User: The target is ubiquinone biosynthesis O-methyltransferase from Actinomycetes: MDEPWNHNVHYHPLVVGFVPDGCGRALDVGCGDGTLIRKLAARARDVTGVDRSPEMIAAARARCGDLPHARFAETDFPGTDPDLFAPGSYDFISAVAVLHHLDLPSALRAMAGLLAPGGRLAIIGLARTASPLDWVLGAAQFPAVRVVDALHGGARTAAAMPVRDPREPWSEVRRTSRRVLPGSRFRRHLLWRYSLLWQKP
The starting minibinder is: DAARRAILDTGRRLFDRLSAYFERGLEKFSPPMLEFYIDAIDLEIDIPEDLYGDDDADRAEKEETLAEAEEARERAEEELDRR

The predicted pose of the binder on its target:
């Protein structure tokens, strides 16, 4: 019933806030158990969640079973199903904590291709702590992260600096986003996340 | 609550010191250093967003801090784009 807070949910308001007024179709890539889809359904006429995990899709259908305009599909992304992945067919696309599992330039190009002109993309992702400057920024935020976790009753050790799992370092994510999505806005956030916001011309 | 204010105060002091250092001449810094400055600004923006309370004094301080940080970010981004 109540949604427990976690480090990805923390950024759902940023994602939802970027949904365009009068949004027709929204896509959530890597939708998991549908927590974000439920929030997007309040803002878009139709919402679609895709995830490669059949367990997550089953959970998402159960969570969102009362929402007639929410649909879910077990599929890879990028994918080929023309009912899900027609060019220019979405007004909004989100991806939270999923991009580090995908080929970054290919995933960004696929998302850009699915957006209608004027459509918006909101990504919350992780990047690898690689350079000495990345380590400085990664370590300097620990006191603030401790306070944020305490405000939500969370475990402090759960907020680990990502040094291994994300394949792309911070500089590569920034560079790729500028190249593939000209005019996008890349920002660092607490909890070792970034946001990447883009409106398709 | 005391920890919250200490983080906010420290963050503002660090931002002021970074800004003083970089704003003497953004053109003399390499792209990786400008990216570091932008990233540090972004974390300074994020801290007030998460930690300020709702009273009138906190709102005013938050708005001033965010406006200063966004302006600094924009200047650094413009310099980086020139490269």
């Amino acid at each position: 019933m109540d949604e427990p807070w976690n480090h990805n949910v923390h950024y759902h308001p940023l994602v939802v806030g970027f949904v365009p007024d009068g949004c027709g179709r929204a896509l959530d890539v890597g939708c998991g158990d549908g927590t974000l889809i439920r929030k997007l359904a309040a803002r878009a006429r139709d919402v679609t969640g895709v995830d490669r995990s059949p367990e997550m899709i089953a959970a998402a259908r159960a969570r969102c079973g009362d929402l007639p305009h929410a649909r879910f599909a077990e599929t890879d992304f990028p994918g080929t199903d023309p009912d899900l992945f027609a060019p220019g067919s979405y007004d909004f696309i989100s991806a939270v904590a999923v991009l580090h599992h995908l080929d970054l330039p290919s995933a960004l190009r696929a998302m850009a291709g699915l957006l209608a002109p004027g459509g918006r993309l909101a990504i919350i992702g992780l990047a690898r702590t690689a350079s000495p400057l990345d380590w400085v920024l990664g370590a300097a935020q620990f006191p603030a992260v401790r306070v944020v976790d305490a405000l939500h009753g969370g475990a402090r050790t759960a907020a680990a600096m990502p040094v291994r799992d994300p394949r792309e370092p911070w500089s590569e994510v920034r560079r790729t986003s500028r190249r593939v999505l000209p005019g996008s806005r890349f920002r660092r956030h607490l909890l070792w996340r970034y946001s990447l916001l883009w409106q398709k011309p | 609550d005391a920890a919250r204010r200490a983080i906010l105060d420290t963050g503002r002091r660090l931002f002021d010191r970074l800004s003083a250092y970089f704003e003497r001449g953004l053109e003399k810094f390499s792209p990786p250093m400008l990216e570091f400055y932008i990233d540090a600004i972004d974390l300074e923006i994020d801290i007030p967003e998460d930690l300020y309370g709702d009273d009138d004094a906190d709102r005013a301080e938050k708005e001033e801090t965010l406006a200063e940080a966004e302006e600094a970010r924009e200047r650094a981004e413009e310099e980086l784009d020139r490269r």

Advisor: All structures and outcomes here are computed predictions, not experimental measurements.

User: What does changing the binder's I to D at position 38 do?

Advisor: It is predicted to impair binding, so the parent sequence stays. I38, in helix 2, only grazes the target's R174. Aspartate might seem to suit an arginine, but the design cannot be placed reliably on the target, leaving the cause unclear.

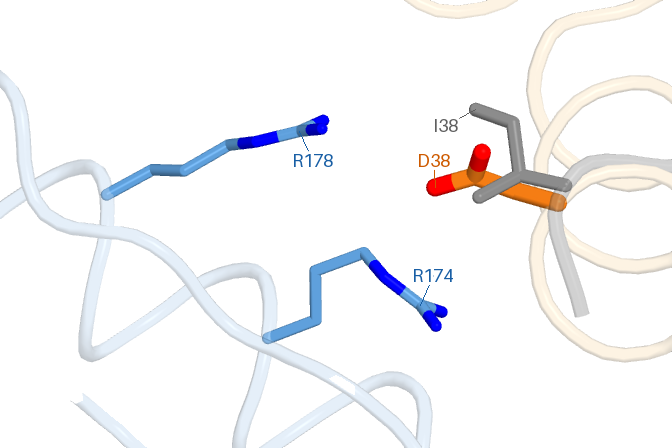
I to D at position 38 with target R174 and R178, showing the old side chain in gray, the new in orange and the target in blue. Throughout, dashed lines are the polar contacts of just the one model drawn; the discussion ignores those that don't recur across predictions.

User: What about I to Y at position 45 with E to D at position 70?

Advisor: The pair gives a predicted loss and is dropped. The binder's I45 brushes target R187, while E70, in helix 3, forms salt bridges with target R185 and R187. The new binding arrangement is uncertain, and either edit could be responsible.

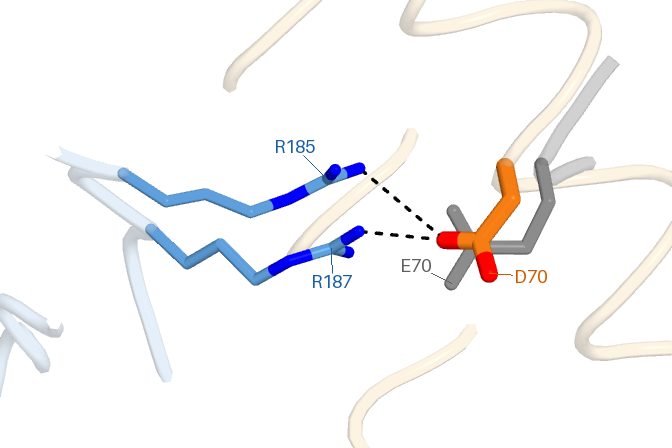
E to D at position 70, with target R185 and R187.

User: And D to E at position 50?

Advisor: This design is predicted to bind more tightly and becomes the parent sequence. D50, in helix 2, hardly reaches the target. E50 hydrogen-bonds to target H10 and rests against H10, V148 and L190. The extra methylene probably lets the same charge reach a partner.

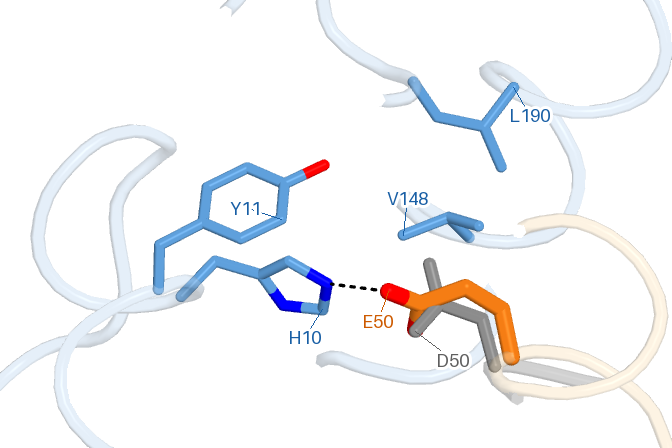
D to E at position 50, with target H10, Y11, V148 and L190.

User: How about F to H at position 29 with E to D at position 74?

Advisor: Predicted binding is essentially unchanged, and neither edit is kept. Binder loop position 29 makes no lasting target contact either way. D74, in helix 3, gains a salt bridge to target R185 without evident benefit.

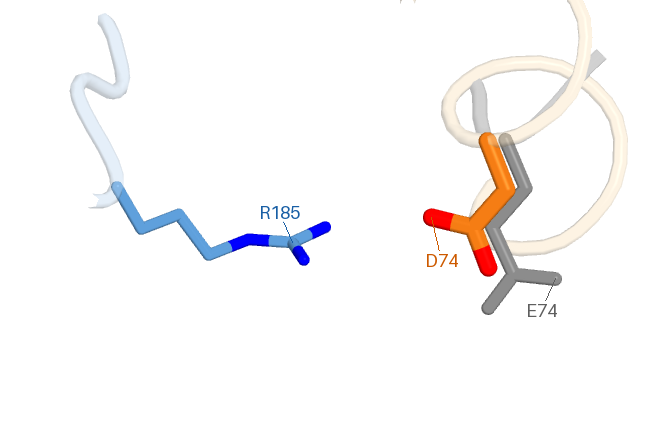
E to D at position 74, with target R185.

User: What follows from F to L at position 36 and D to V at position 39?

Advisor: A large predicted loss, with no dependable placement on the target, so both are discarded. In the parent's helix 2, F36 lies against target L133 and L137, while D39 touches L137 and forms salt bridges with target R174 and R188. Leucine offers less surface and valine has no charge, so both may contribute.

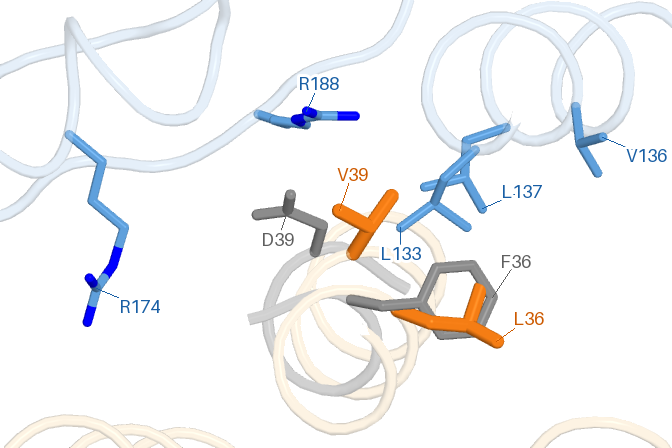
F to L at position 36 and D to V at position 39, with target L133, V136, L137, R174 and R188.

User: What about T to E at position 10 with P to A at position 48?

Advisor: Together they are predicted to improve binding, and both enter the parent sequence. Neither position steadily touches the target, before or after. Elsewhere, binder L43 gains contact with target R188, and binder E50 loses contact with target L190. Replacing proline might steady helix 2, but its effect cannot be separated from the helix 1 edit.

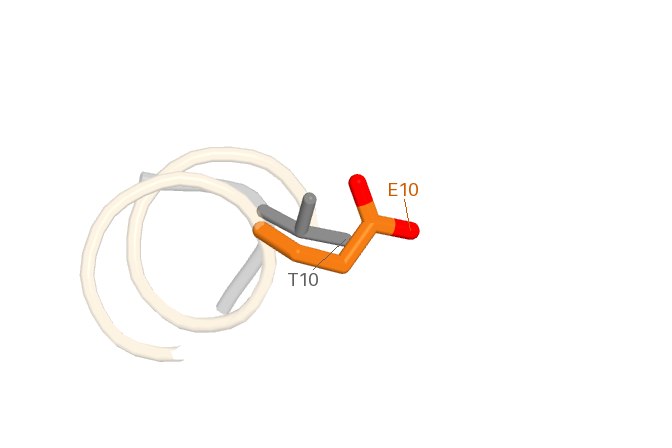
T to E at position 10, with no target residue close enough to draw.

User: And F to A at position 36 with E to V at position 50?

Advisor: The design is predicted to bind much more weakly and is set aside. Binder A36 retains target L133 but loses L137, and binder V50 cannot hydrogen-bond to target H10. The binder's L43 and I47 also lose contact with target R188 and A144, respectively. A new hydrogen bond from binder D46 to target Y11 apparently cannot compensate.

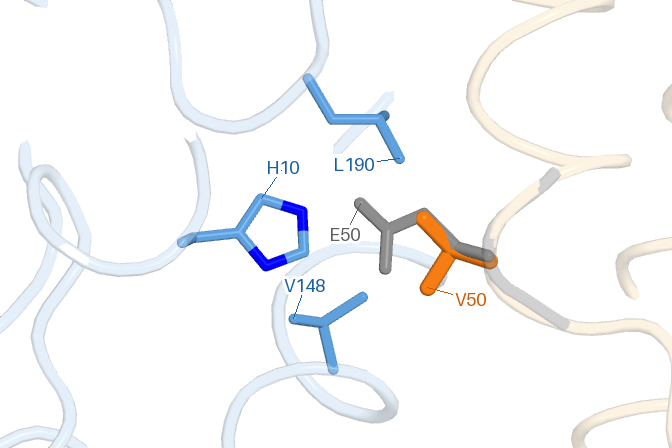
E to V at position 50, with target H10, V148 and L190.

User: How do P to F at position 32 and L to M at position 43 fare?

Advisor: They are predicted to impair binding, so the parent sequence stands. In helix 2, F32 meets target L133 more fully than proline does. M43 keeps leucine's contacts with target R188, H189 and L190 but loses L137, and binder I47 loses target A144. Branched leucine may fit better, though neither edit is tested alone.

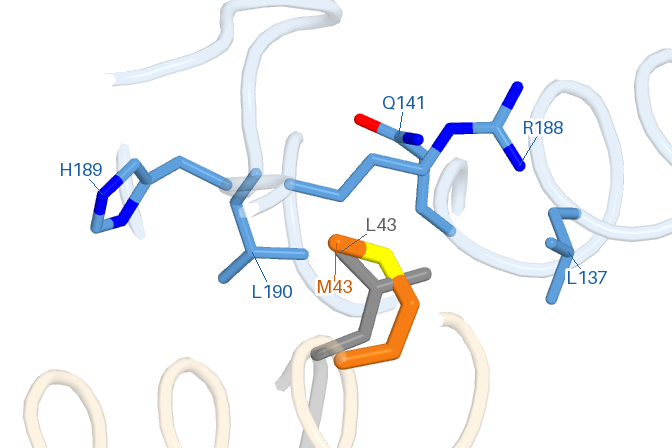
L to M at position 43, with target L137, Q141, R188, H189 and L190.

User: What does A to V at position 67 do?

Advisor: It makes no appreciable predicted difference and is not adopted. Neither side chain at this helix 3 position holds a contact with the target.

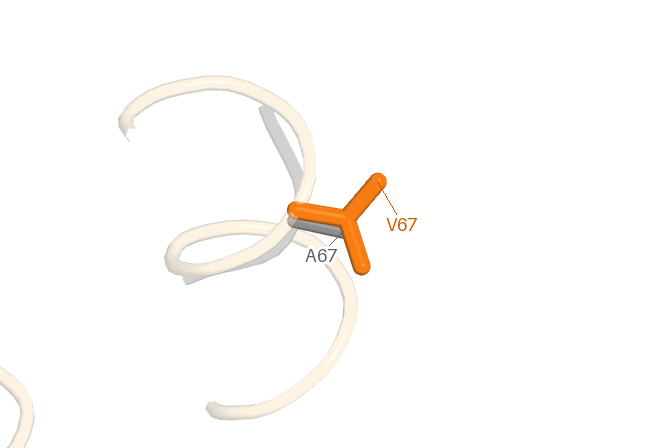
A to V at position 67, with no target residue close enough to draw.

User: Suppose that edit comes with D to S at position 55, E to P at position 70 and E to D at position 74?

Advisor: The result is a predicted gain, and all four join the parent sequence. Binder position 70 gives up its salt bridge to target R185, and none of the new residues steadily touches the target. Binder D42 trades its contacts with target R188 for a hydrogen bond from its own backbone to R187. These shifts do not clearly explain the gain, and no single edit can be credited.

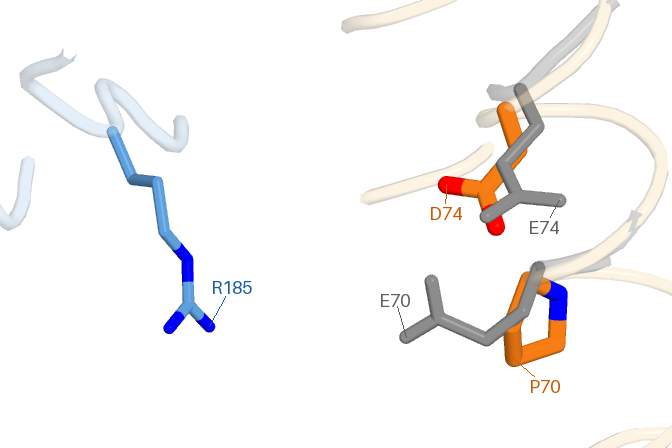
E to P at position 70 and E to D at position 74, with target R185.

User: And G to S at position 25?

Advisor: Predicted binding stays level, so glycine remains. This binder loop position has no persistent target contact with either residue.

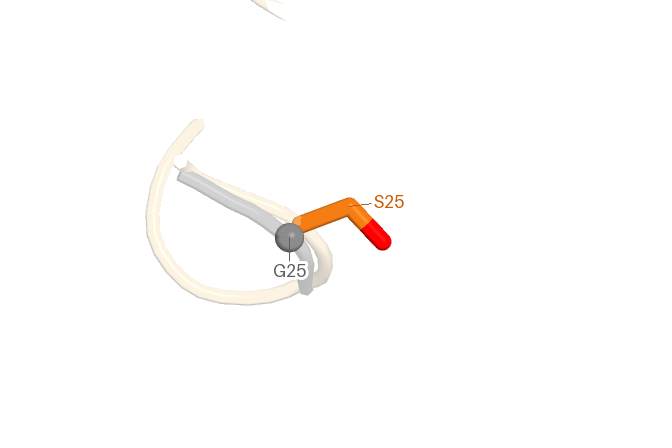
G to S at position 25, with no target residue close enough to draw.

User: What about E to N at position 50?

Advisor: This is a predicted loss, and the parent sequence keeps E50. Asparagine still hydrogen-bonds to target H10, so that bond alone seems insufficient. Binder D42 shifts back toward target R188, and binder D46 gains a hydrogen bond to target Y11. Since aspartate also trails glutamate, length may matter here, perhaps along with charge.

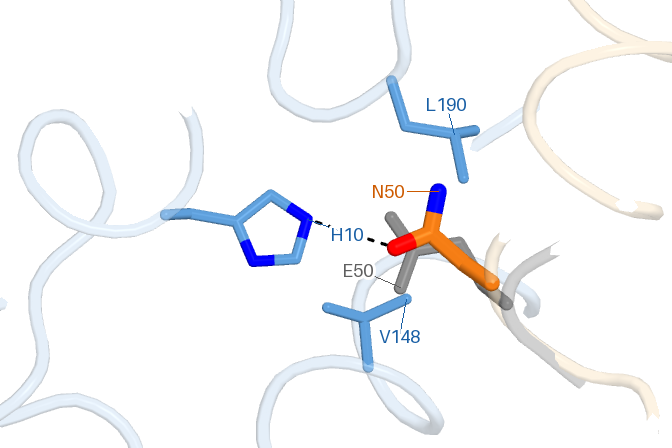
E to N at position 50, with target H10, V148 and L190.

User: How does A to M at position 3 fare?

Advisor: Binding is predicted to be about the same, and the edit is left out. Despite its length, methionine at this helix 1 position only skims target V147, as alanine does.

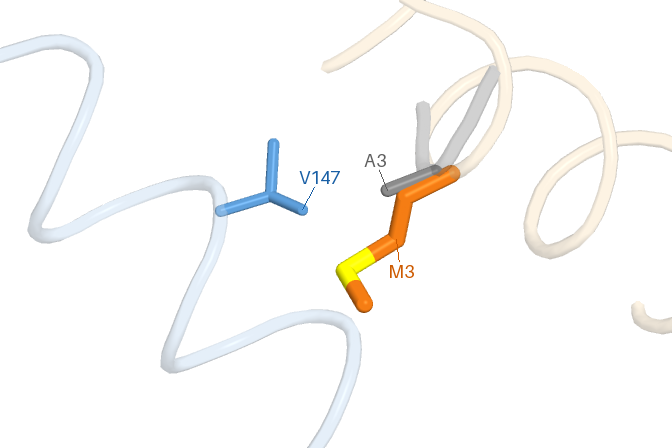
A to M at position 3, with target V147.

User: And P to T at position 31 with M to L at position 33?

Advisor: The predictions show no real change, so neither is retained. Both sit early in the binder's helix 2. Position 31 still lacks a stable target contact, and position 33 stays at the fringe of target L133.

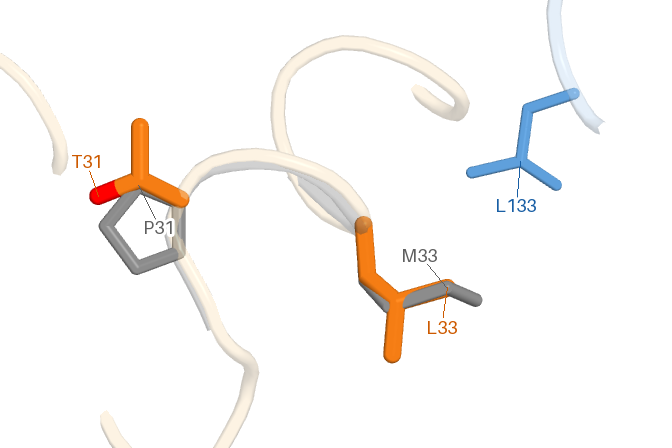
P to T at position 31 and M to L at position 33, with target L133.

User: What does F to M at position 36 do?

Advisor: It is predicted to weaken binding, so F36 stays. The binder's phenylalanine covers target L133, V136 and L137, whereas methionine reaches only L133. A broad ring probably spans this hydrophobic patch better than a slender chain, consistent with the designs carrying leucine or alanine here.

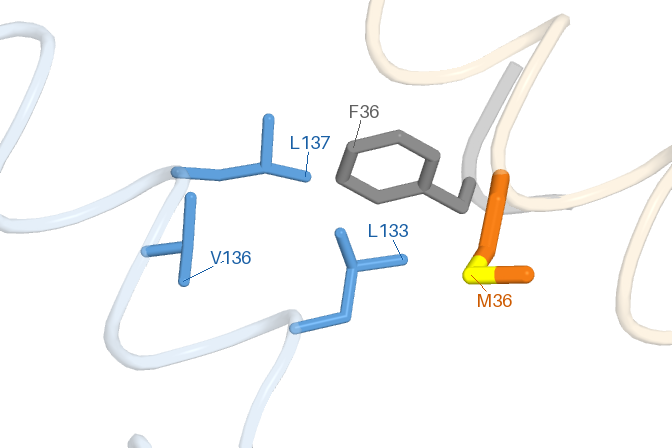
F to M at position 36, with target L133, V136 and L137.

User: What about D to I at position 81?

Advisor: The predicted effect is negligible, and the parent sequence is unchanged. Isoleucine removes the salt bridge from the end of helix 3 to target R178, suggesting that this pairing adds little.

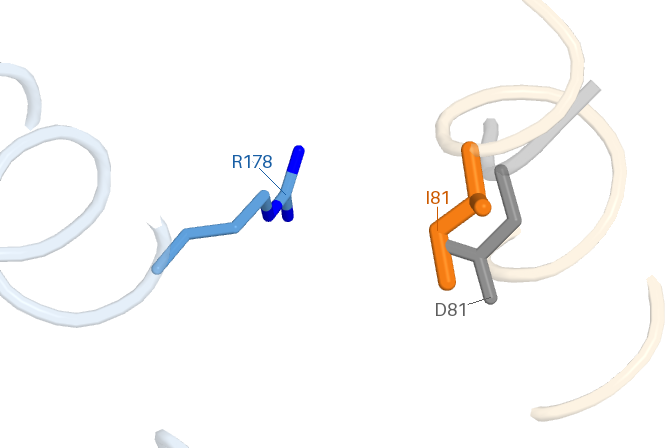
D to I at position 81, with target R178.

User: And E to R at position 35, D to E at position 42, D to G at position 46 and L to V at position 51?

Advisor: These bring a large predicted loss, with no trustworthy bound arrangement, and none is kept. In the parent's helix 2, E35 pairs with target R174, D42 and D46 pair with target R187, and L51 leans on target V147. D46 also hydrogen-bonds to target H189 and the L190 backbone. Arginine could repel R174, and glycine removes D46's side chain, but individual effects cannot be separated.

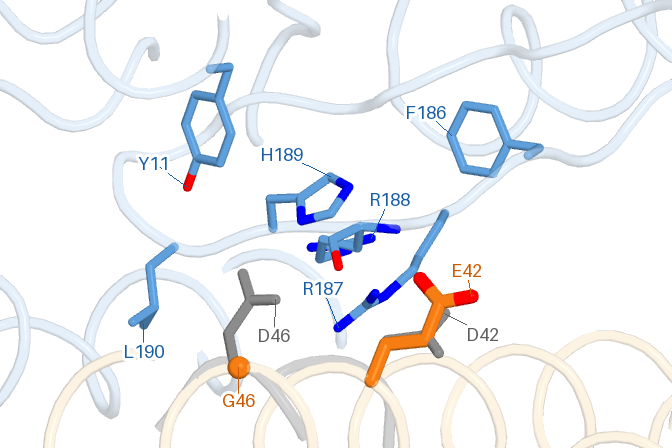
D to E at position 42 and D to G at position 46, laid onto the parent's pose, with target Y11 and F186 through L190.

User: Which design is best overall, and what does this target want?

Advisor: The best carries E10, A48, E50, S55, V67, P70 and D74, with a confidently modelled interface and a large predicted gain over the start: DAARRAILDEGRRLFDRLSAYFERGLEKFSPPMLEFYIDAIDLEIDIAEELYGDSDADRAEKEETLVEAPEARDRAEEELDRR

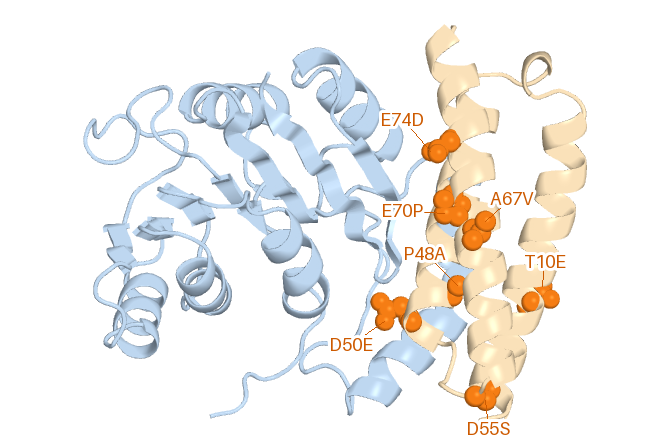
The final complex, with the target pale blue, the binder pale orange and side chains that differ from the start as orange spheres.

The predictions favor an interface carried by binder helix 2. Its acidic E35, D39, D42 and D46 meet target R174, R187 and R188, with D46 also hydrogen-bonding to the strand at H189 and L190. Hydrophobic binder residues complete it: F36 on target L133, V136 and L137, L43 on L137 and L190, and I7, I47 and L51 across P143, A144 and V147.

The clearest preferences, from single edits, are for phenylalanine at binder position 36, glutamate at 50 facing target H10, and isoleucine over aspartate at 38. Combined edits argue more tentatively against replacing L43 or removing the acids of helix 2. The helix 3 salt bridges to target R178 and R185 appear dispensable.